# Reshaping a nanobody interface with CqsS

The target is the CqsS protein from Jannaschia aquimarina.

Target sequence: MNYPSETNAAGKEPLQTDQKVQVVVAEDDASSRFILCRMLGRLGCEVVRALDGEHSVRMARMFDAPIVFMDLNMPGTDGYEAVRIIRSEPALAKLRVVAVTGDVSEKAVRSCAEAGFDALLPKPVRIEDLEAELALARH

Starting nanobody: QVQLVESGGGLVQSGDSLRLSCTASGRTDGIYLMGWYRQAPGKRRELVADINKGLTPYYADSVKGRFTISRDNTKDTVYLQMNSLKPEDTAVYYCNAWDSESNIPYWGKGTQVTVSS

This is the structural model for those sequences.
């Protein structure tokens, strides 16, 4: 779901540049998704939502997104399988894929490293962490 | 920021031994897990072994009994002793580190290990 406020600069004239960063948020939980989307919107992003891992891959490809924030535990295609698909596609080689999870155990970090995630953000996610990941995705 | 530099790769014969090392530099005091992953051509990257700050090792099933991981916390260095090498062990071996304050796994550039039959 795209937020209308992303195109409304709160009574300001639109900027001359309209190069808003389009980012994918893959999260099936509506409350978690809403919070992430609001934080990213405050950082100037246009957010493309996905409800499972396969959907996130399609959205990243369609919108040429530089980054996906991906919850690991989703119905259907989970985050681990999604990142494996992403890493198998040369066209998505530079896509930054960031895991969002409540589990930061040694087992979880091994799984994330093996699957090919670029970073792991523990829940609850902080806006400062999202800003840092956006900066890394741009260079 | 953390940088990882691997060394010790090479070409060996089946049955030989090889020792890899990896030194972390930069802001290393939060690193709690260091280890090795490998990737052969056309294959997925897979865990080989890792070791936490408390020196508790973890091994993939395919290398148990043949490989030994160790860590020197005073030098921020991890070692992988690879004995009884097989052609199946041929891969690029990547050093990996996880920091408790960072949200980014750190990766070395990798070192080639080639085991001829």
């Amino acid at each position: 779901m795209n937020y209308p406020s992303e195109t409304n600069a709160a009574g300001k004239e639109p900027l001359q540049t309209d190069q808003k960063v389009q980012v994918v948020v893959a999260e099936d939980d509506a409350s978690s998704r809403f919070i992430l989307c609001r934080m990213l919107g405050r950082l100037g992003c246009e957010v493309v939502r996905a409800l499972d891992g396969e959907h996130s891959v399609r959205m990243a490809r369609m919108f040429d997104a530089p980054i996906v924030f991906m919850d690991l535990n989703m119905p259907g295609t989970d985050g681990y399988e999604a990142v494996r698909i992403i890493r198998s596609e040369p066209a998505l080689a530079k896509l930054r894929v960031v895991a969002v999870t409540g589990d930061v155990s040694e087992k979880a970090v091994r799984s994330c490293a093996e699957a090919g995630f670029d970073a792991l953000l523990p829940k609850p996610v902080r806006i400062e962490d999202l800003e840092a990941e956006l900066a890394l995705a741009r260079h | 920021q953390v940088q990882l530099v691997e060394s010790g790769g090479g070409l060996v014969q089946s049955g030989d031994s090889l020792r890899l090392s990896c030194t972390a530099s930069g802001r290393t005091d939060g690193i709690y897990l260091m280890g090795w992953y490998r990737q052969a051509p056309g294959k997925r990257r897979e865990l080989v072994a890792d070791i936490n700050k408390g020196l508790t090792p973890y091994y993939a099933d395919s290398v148990k009994g043949r490989f030994t991981i160790s860590r020197d916390n005073t030098k921020d260095t991890v070692y992988l002793q690879m004995n009884s090498l097989k052609p199946e062990d041929t891969a690029v071996y990547y050093c990996n580190a996880w920091d408790s304050e960072s949200n980014i796994p750190y990766w070395g550039k990798g070192t080639q290990v080639t085991v001829s039959s």

All structures and outcomes here come from computation, not from measurement.

## 1. Ile104 to Arg

The starting nanobody is the first template. Its CDR3 residue Ile104, which rests against target Leu136, becomes Arg. Predicted affinity increases, and this design becomes the template. Arg keeps the Leu136 contact and adds a salt bridge to target Glu133, which probably outweighs repulsion from the target's nearby Arg96.

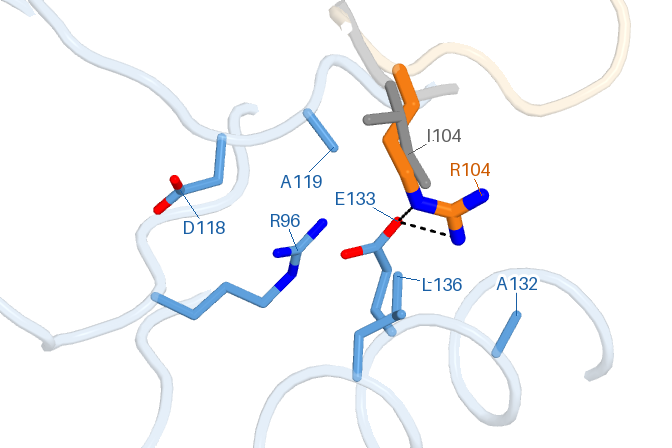
Ile104 (gray) to Arg (orange), with target residues including Arg96, Glu133 and Leu136 in blue. Throughout, dashed lines are the polar contacts of just the one model drawn; a bond that most other predictions lack is treated as absent in the text.

## 2. Leu33 to Val, Asn103 to Gln

Leu33 in CDR1 leans on target Glu106, while Asn103 in CDR3 touches target Pro122 and shares a backbone hydrogen bond with Leu120. Swapping them to Val and Gln is predicted to impair binding severely. No reliable binding pose emerges, and the two effects cannot be separated.

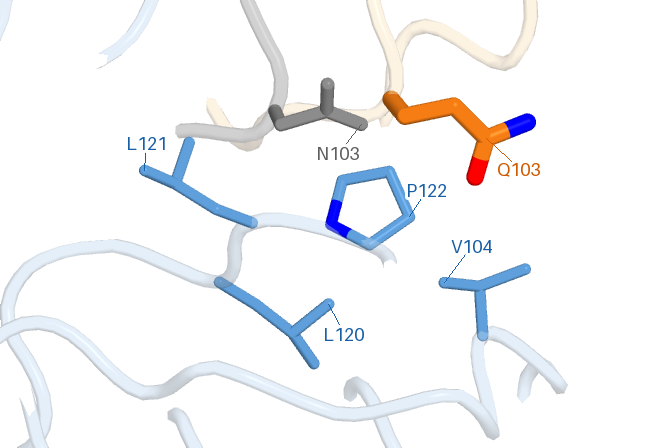
Asn103 to Gln, near target Leu120, Leu121 and Pro122.

## 3. Tyr58 to His

Tyr58 in CDR2 lies against target Arg110. With His there, predicted affinity is essentially unchanged, so the template stays. The smaller ring still meets Arg110, apparently an adequate substitute.

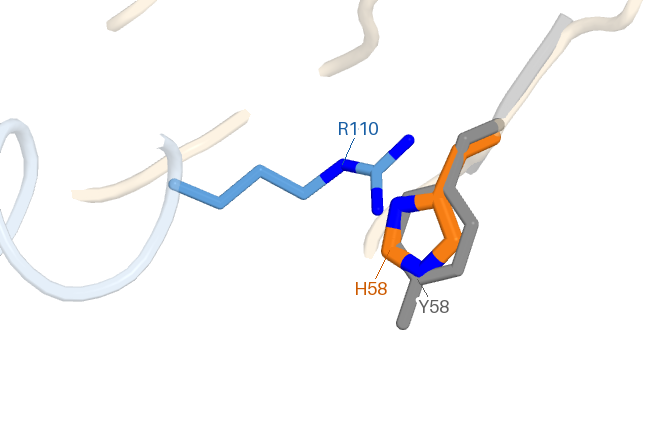
Tyr58 to His, beside target Arg110.

## 4. Leu33 to Lys

Lys replaces Leu33, the neighbor of target Glu106. Predicted affinity decreases sharply. Although the charges look complementary, the complex is too uncertain to show a salt bridge or explain the loss.

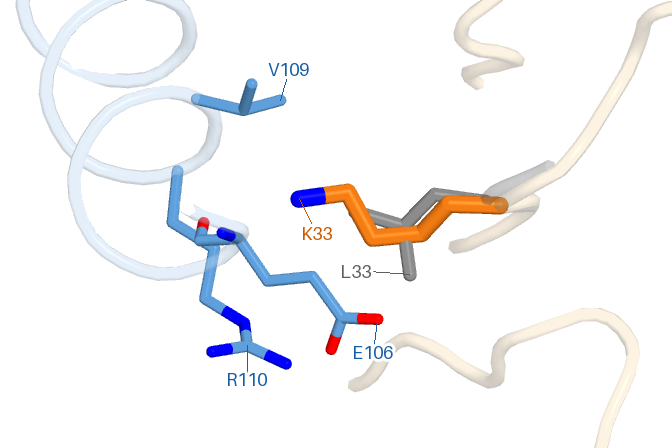
Leu33 to Lys, overlaid on the template's pose near target Glu106, Val109 and Arg110.

## 5. Trp98 to Arg

Trp98 in CDR3, which covers target Val109, Ala113 and Leu120, becomes Arg. This is expected to hurt binding badly. The nanobody docks differently, with Arg touching Val109 and Leu120 and hydrogen-bonding to the latter's backbone. A flexible, charged chain is probably a poor replacement for a broad ring on this nonpolar patch.

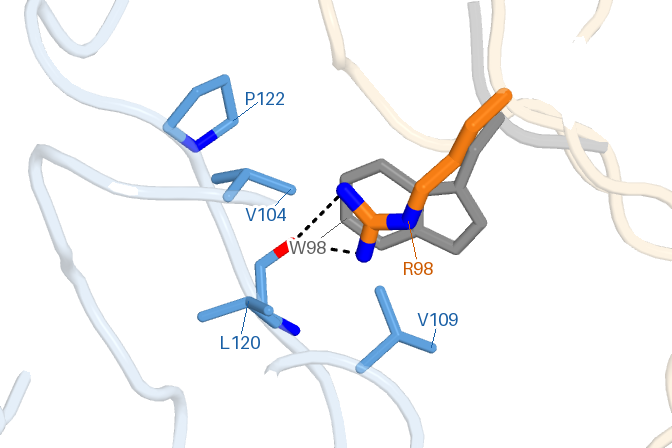
Trp98 to Arg near target Val109 and Leu120, with the template overlaid on the new pose.

## 6. Tyr58 to Asn

Swapping Tyr58 to Asn removes the ring beside target Arg110. Predicted binding holds about level, and the template keeps Tyr. Asn also reaches Arg110, suggesting that this contact needs no aromatic group.

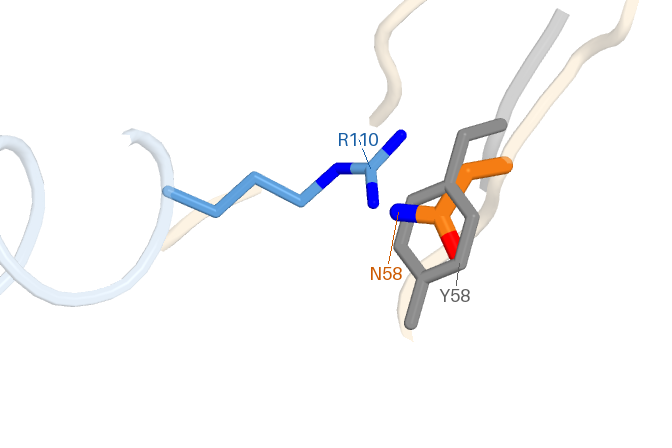
Tyr58 to Asn, beside target Arg110.

## 7. Leu33 to Asp

Asp takes the place of Leu33 against target Glu106. The swap is predicted to diminish binding greatly, and leaves no dependable pose. Repulsion from Glu106 is conceivable, but Lys also fares poorly, so lost packing or the cost of burying either charge fits better.

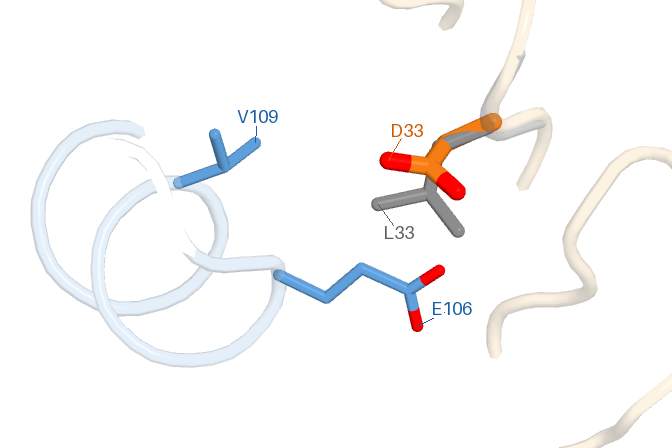
Leu33 to Asp, overlaid on the template's pose near target Glu106 and Val109.

## 8. Arg104 to Leu

Arg104, which pairs with target Glu133 and touches Leu136, becomes Leu. Predicted affinity decreases. Leu only grazes target Ala119 and Glu133. With both Ile and Leu trailing Arg, its reach and salt bridge are the likely advantage.

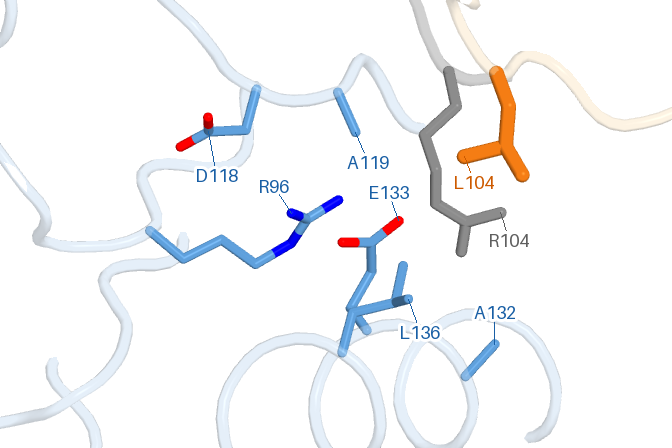
Arg104 to Leu, near target Ala119, Glu133 and Leu136.

## 9. Asn52 to Arg

Asn52 in CDR2 hydrogen-bonds to target Glu106. Arg here is expected to hurt binding substantially. The nanobody's placement becomes uncertain, perhaps because Arg is too long for the spacing that suits Asn.

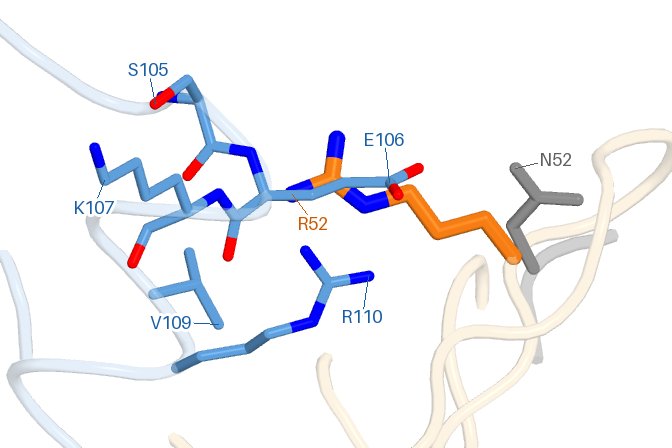
Asn52 to Arg, overlaid on the template's pose near target Glu106, Lys107 and Arg110.

## 10. Leu33 to Phe, Tyr58 to Arg

Leu33 and Tyr58, which contact target Glu106 and Arg110 respectively, become Phe and Arg. Predicted affinity decreases steeply, with no trustworthy pose. Crowding by Phe or repulsion between the arginines could be responsible, but neither swap is tested alone.

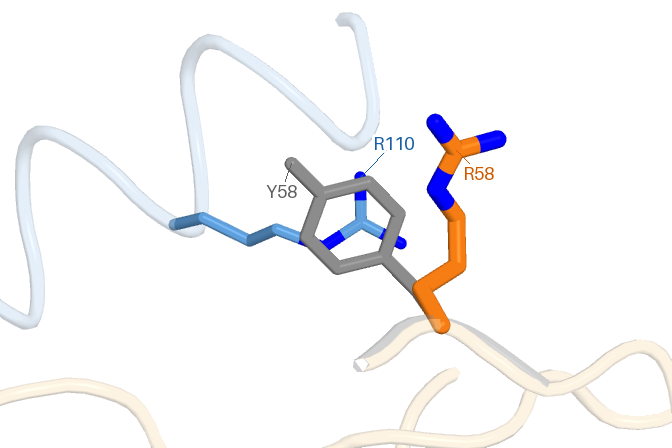
Tyr58 to Arg, overlaid on the template's pose beside target Arg110.

## 11. Asn103 to Val

Val replaces Asn103, the backbone partner of target Leu120 and a neighbor of Pro122. Little changes in predicted affinity, and the template stands. Val nestles against target Val104, Leu120 and Pro122 without the backbone hydrogen bond, so added packing may offset that loss.

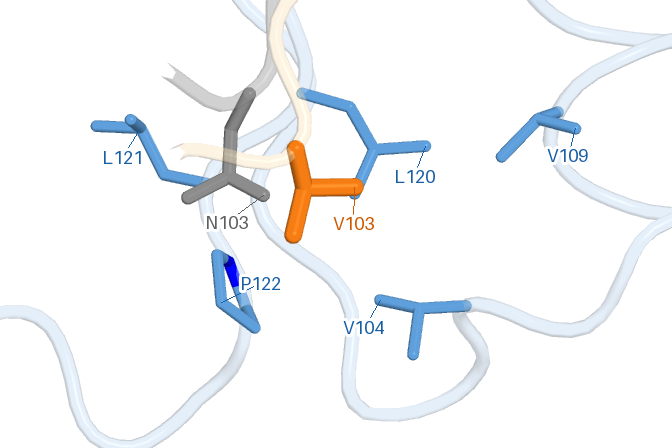
Asn103 to Val, near target Val104, Leu120 and Pro122.

## 12. Pro105 to Arg

Pro105 in CDR3 sits against target Asp118. Swapping it to Arg is predicted to impair binding heavily. No convincing complex forms in the model. Despite the nearby acid, a charged side chain may suit the otherwise largely nonpolar surroundings poorly.

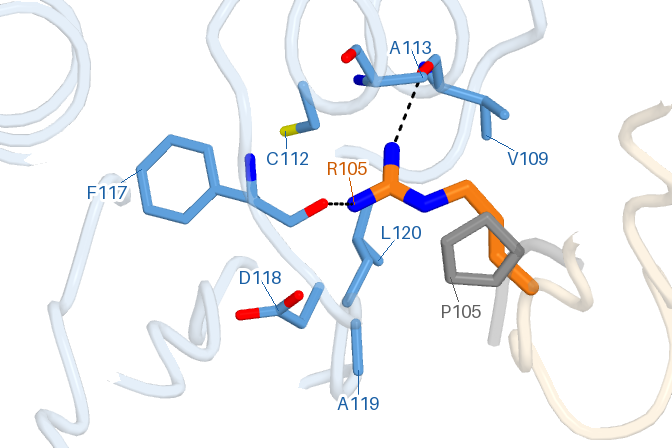
Pro105 to Arg, near target Val109, Cys112, Phe117 and Asp118.

## 13. Asn52 to His

His replaces Asn52, the hydrogen-bond partner of target Glu106. A large decrease in predicted affinity follows, and the pose is unresolved. Since His and Arg can both donate hydrogen bonds, the small amide's geometry probably matters.

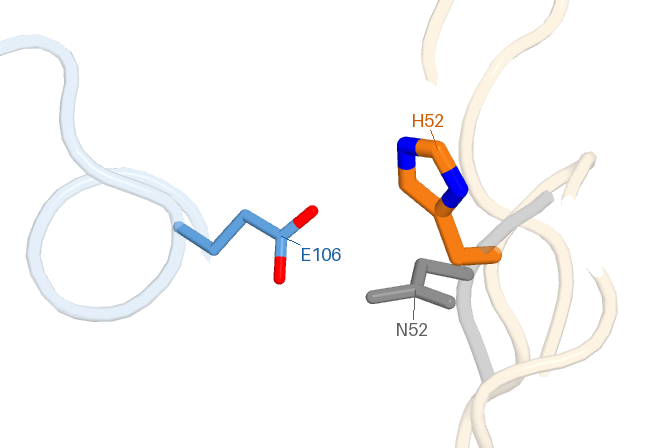
Asn52 to His, beside target Glu106.

## 14. Leu33 to Phe, Arg104 to Asn

Leu33, beside target Glu106, becomes Phe, while Arg104, which engages target Glu133 and Leu136, becomes Asn. The pair is predicted to diminish binding markedly. There is no reliable pose to inspect. Asn cannot supply the salt bridge, but Phe may also contribute to the loss.

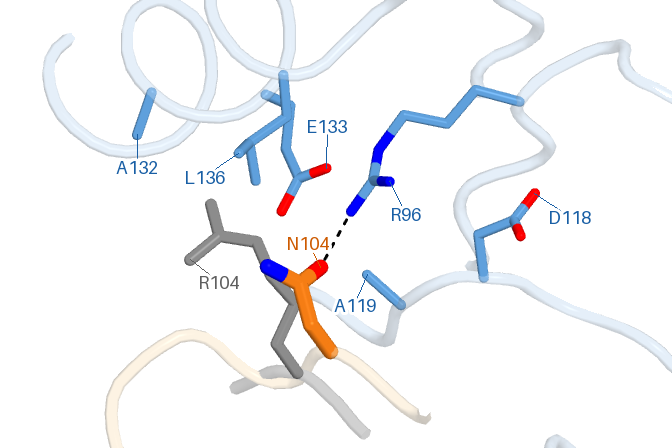
Arg104 to Asn, near target Arg96, Glu133 and Leu136.

## 15. Leu33 to Asn, Pro105 to Phe

Asn replaces Leu33 at target Glu106, and Phe replaces Pro105 at target Asp118. Together they are predicted to boost binding greatly, and both enter the template.

Phe105 settles against target Val109, Cys112, Ala113, Phe117 and Asp118, and forms a backbone hydrogen bond with Asp118. Asn33 merely brushes Glu106. Elsewhere, binder Arg45 loses its hydrogen bond to the Ala113 backbone, and binder Trp98 loses contact with target Leu120. Filling a mostly hydrophobic hollow plausibly explains the gain, although the credit cannot be assigned to either swap alone.

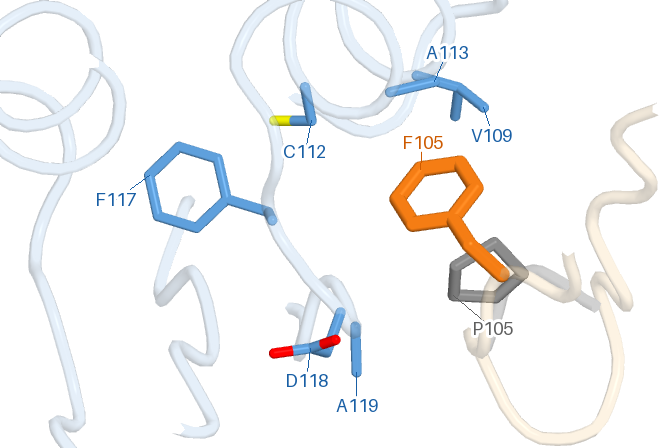
Pro105 to Phe, near target Val109, Cys112, Ala113, Phe117 and Asp118.

## 16. Asn96 to Arg, Phe105 to Thr

The binder's Asn96, in CDR3, skims target Ala113, while Phe105 fills the adjoining hollow. Swapping them to Arg and Thr is expected to hurt binding severely. The pose becomes uncertain. Thr may leave the hollow underfilled, Arg may crowd it, or both.

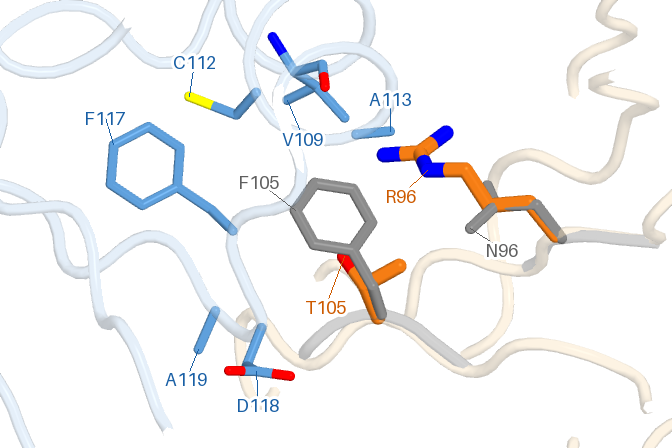
Asn96 to Arg and Phe105 to Thr, overlaid on the template's pose near target Cys112, Ala113 and Phe117.

## 17. Asn103 to Phe

Asn103, which now touches target Leu120 as well as bonding to its backbone, becomes Phe. This is predicted to improve binding, and the design becomes the template. Phe retains the hydrogen bond and reaches target Leu121, Pro122 and Asp129. Unlike Val in the earlier template, it adds packing without giving up the backbone pairing, which probably explains the benefit.

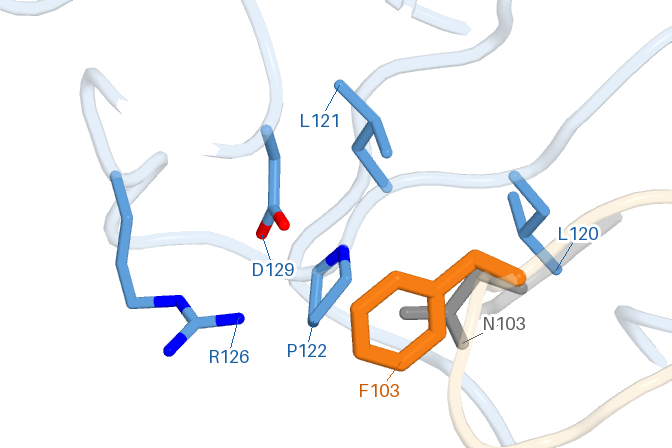
Asn103 to Phe, near target Leu120, Leu121, Pro122 and Asp129.

## 18. Phe105 to Tyr

Phe105 contacts target Val109, Cys112, Ala113 and Phe117 through Ala119, and swapping it to Tyr adds a hydroxyl. Predicted affinity decreases drastically. No pose is credible enough to show why, but the hollow may offer that hydroxyl neither room nor a hydrogen-bond partner.

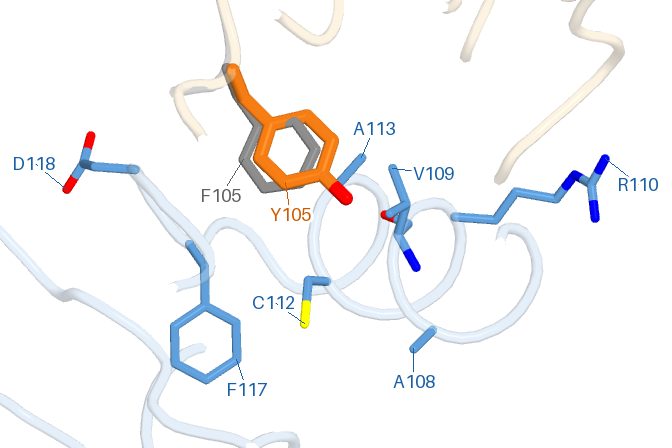
Phe105 to Tyr, overlaid on the template's pose near target Val109, Cys112, Ala113 and Phe117.

## The resulting design and what CqsS favors

Design 17 is the best overall, carrying Leu33 to Asn, Asn103 to Phe, Ile104 to Arg and Pro105 to Phe. Its predicted binding is far better than the starting nanobody's, and its interface is modelled with confidence.

Final sequence: QVQLVESGGGLVQSGDSLRLSCTASGRTDGIYNMGWYRQAPGKRRELVADINKGLTPYYADSVKGRFTISRDNTKDTVYLQMNSLKPEDTAVYYCNAWDSESFRFYWGKGTQVTVSS

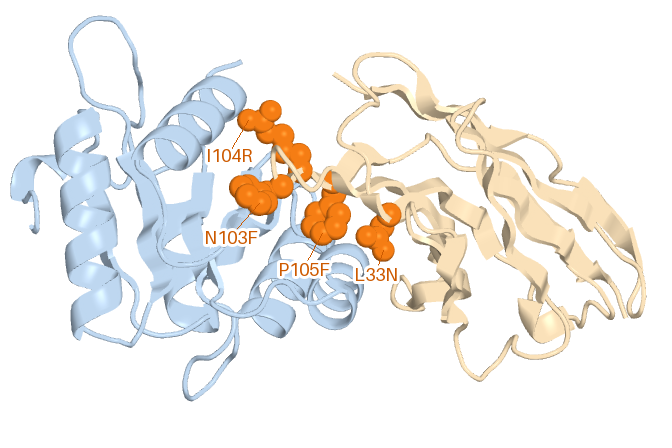
The final complex, with the target pale blue, the binder pale orange and side chains that differ from the start as orange spheres.

The predictions favor a CDR3 that pairs its backbone with target Asp118 and Leu120 while covering the surrounding surface. On the binder, that means Phe103 against target Leu121 and Pro122, a long, positive Arg104 reaching target Glu133, and Phe105 in the hollow between the target's helix and strand. Binder Trp98 supplies another large ring at target Val109.

In CDR2, the predictions favor a small amide at 52 for target Glu106, whereas 58 accepts Tyr, His or Asn. Binder Asp50 forms a salt bridge with target Arg110, and framework residues Tyr37, Arg44, Leu47 and Trp107 add contacts, though none of these five is tested by a swap.

For predicted binding, the binder swaps to avoid are Lys or Asp at 33, Arg or His at 52, Arg at 98, Leu at 104, and Arg or Tyr at 105. An opposite charge nearby on the target is not enough to justify a charged side chain, which apparently must also fit the space.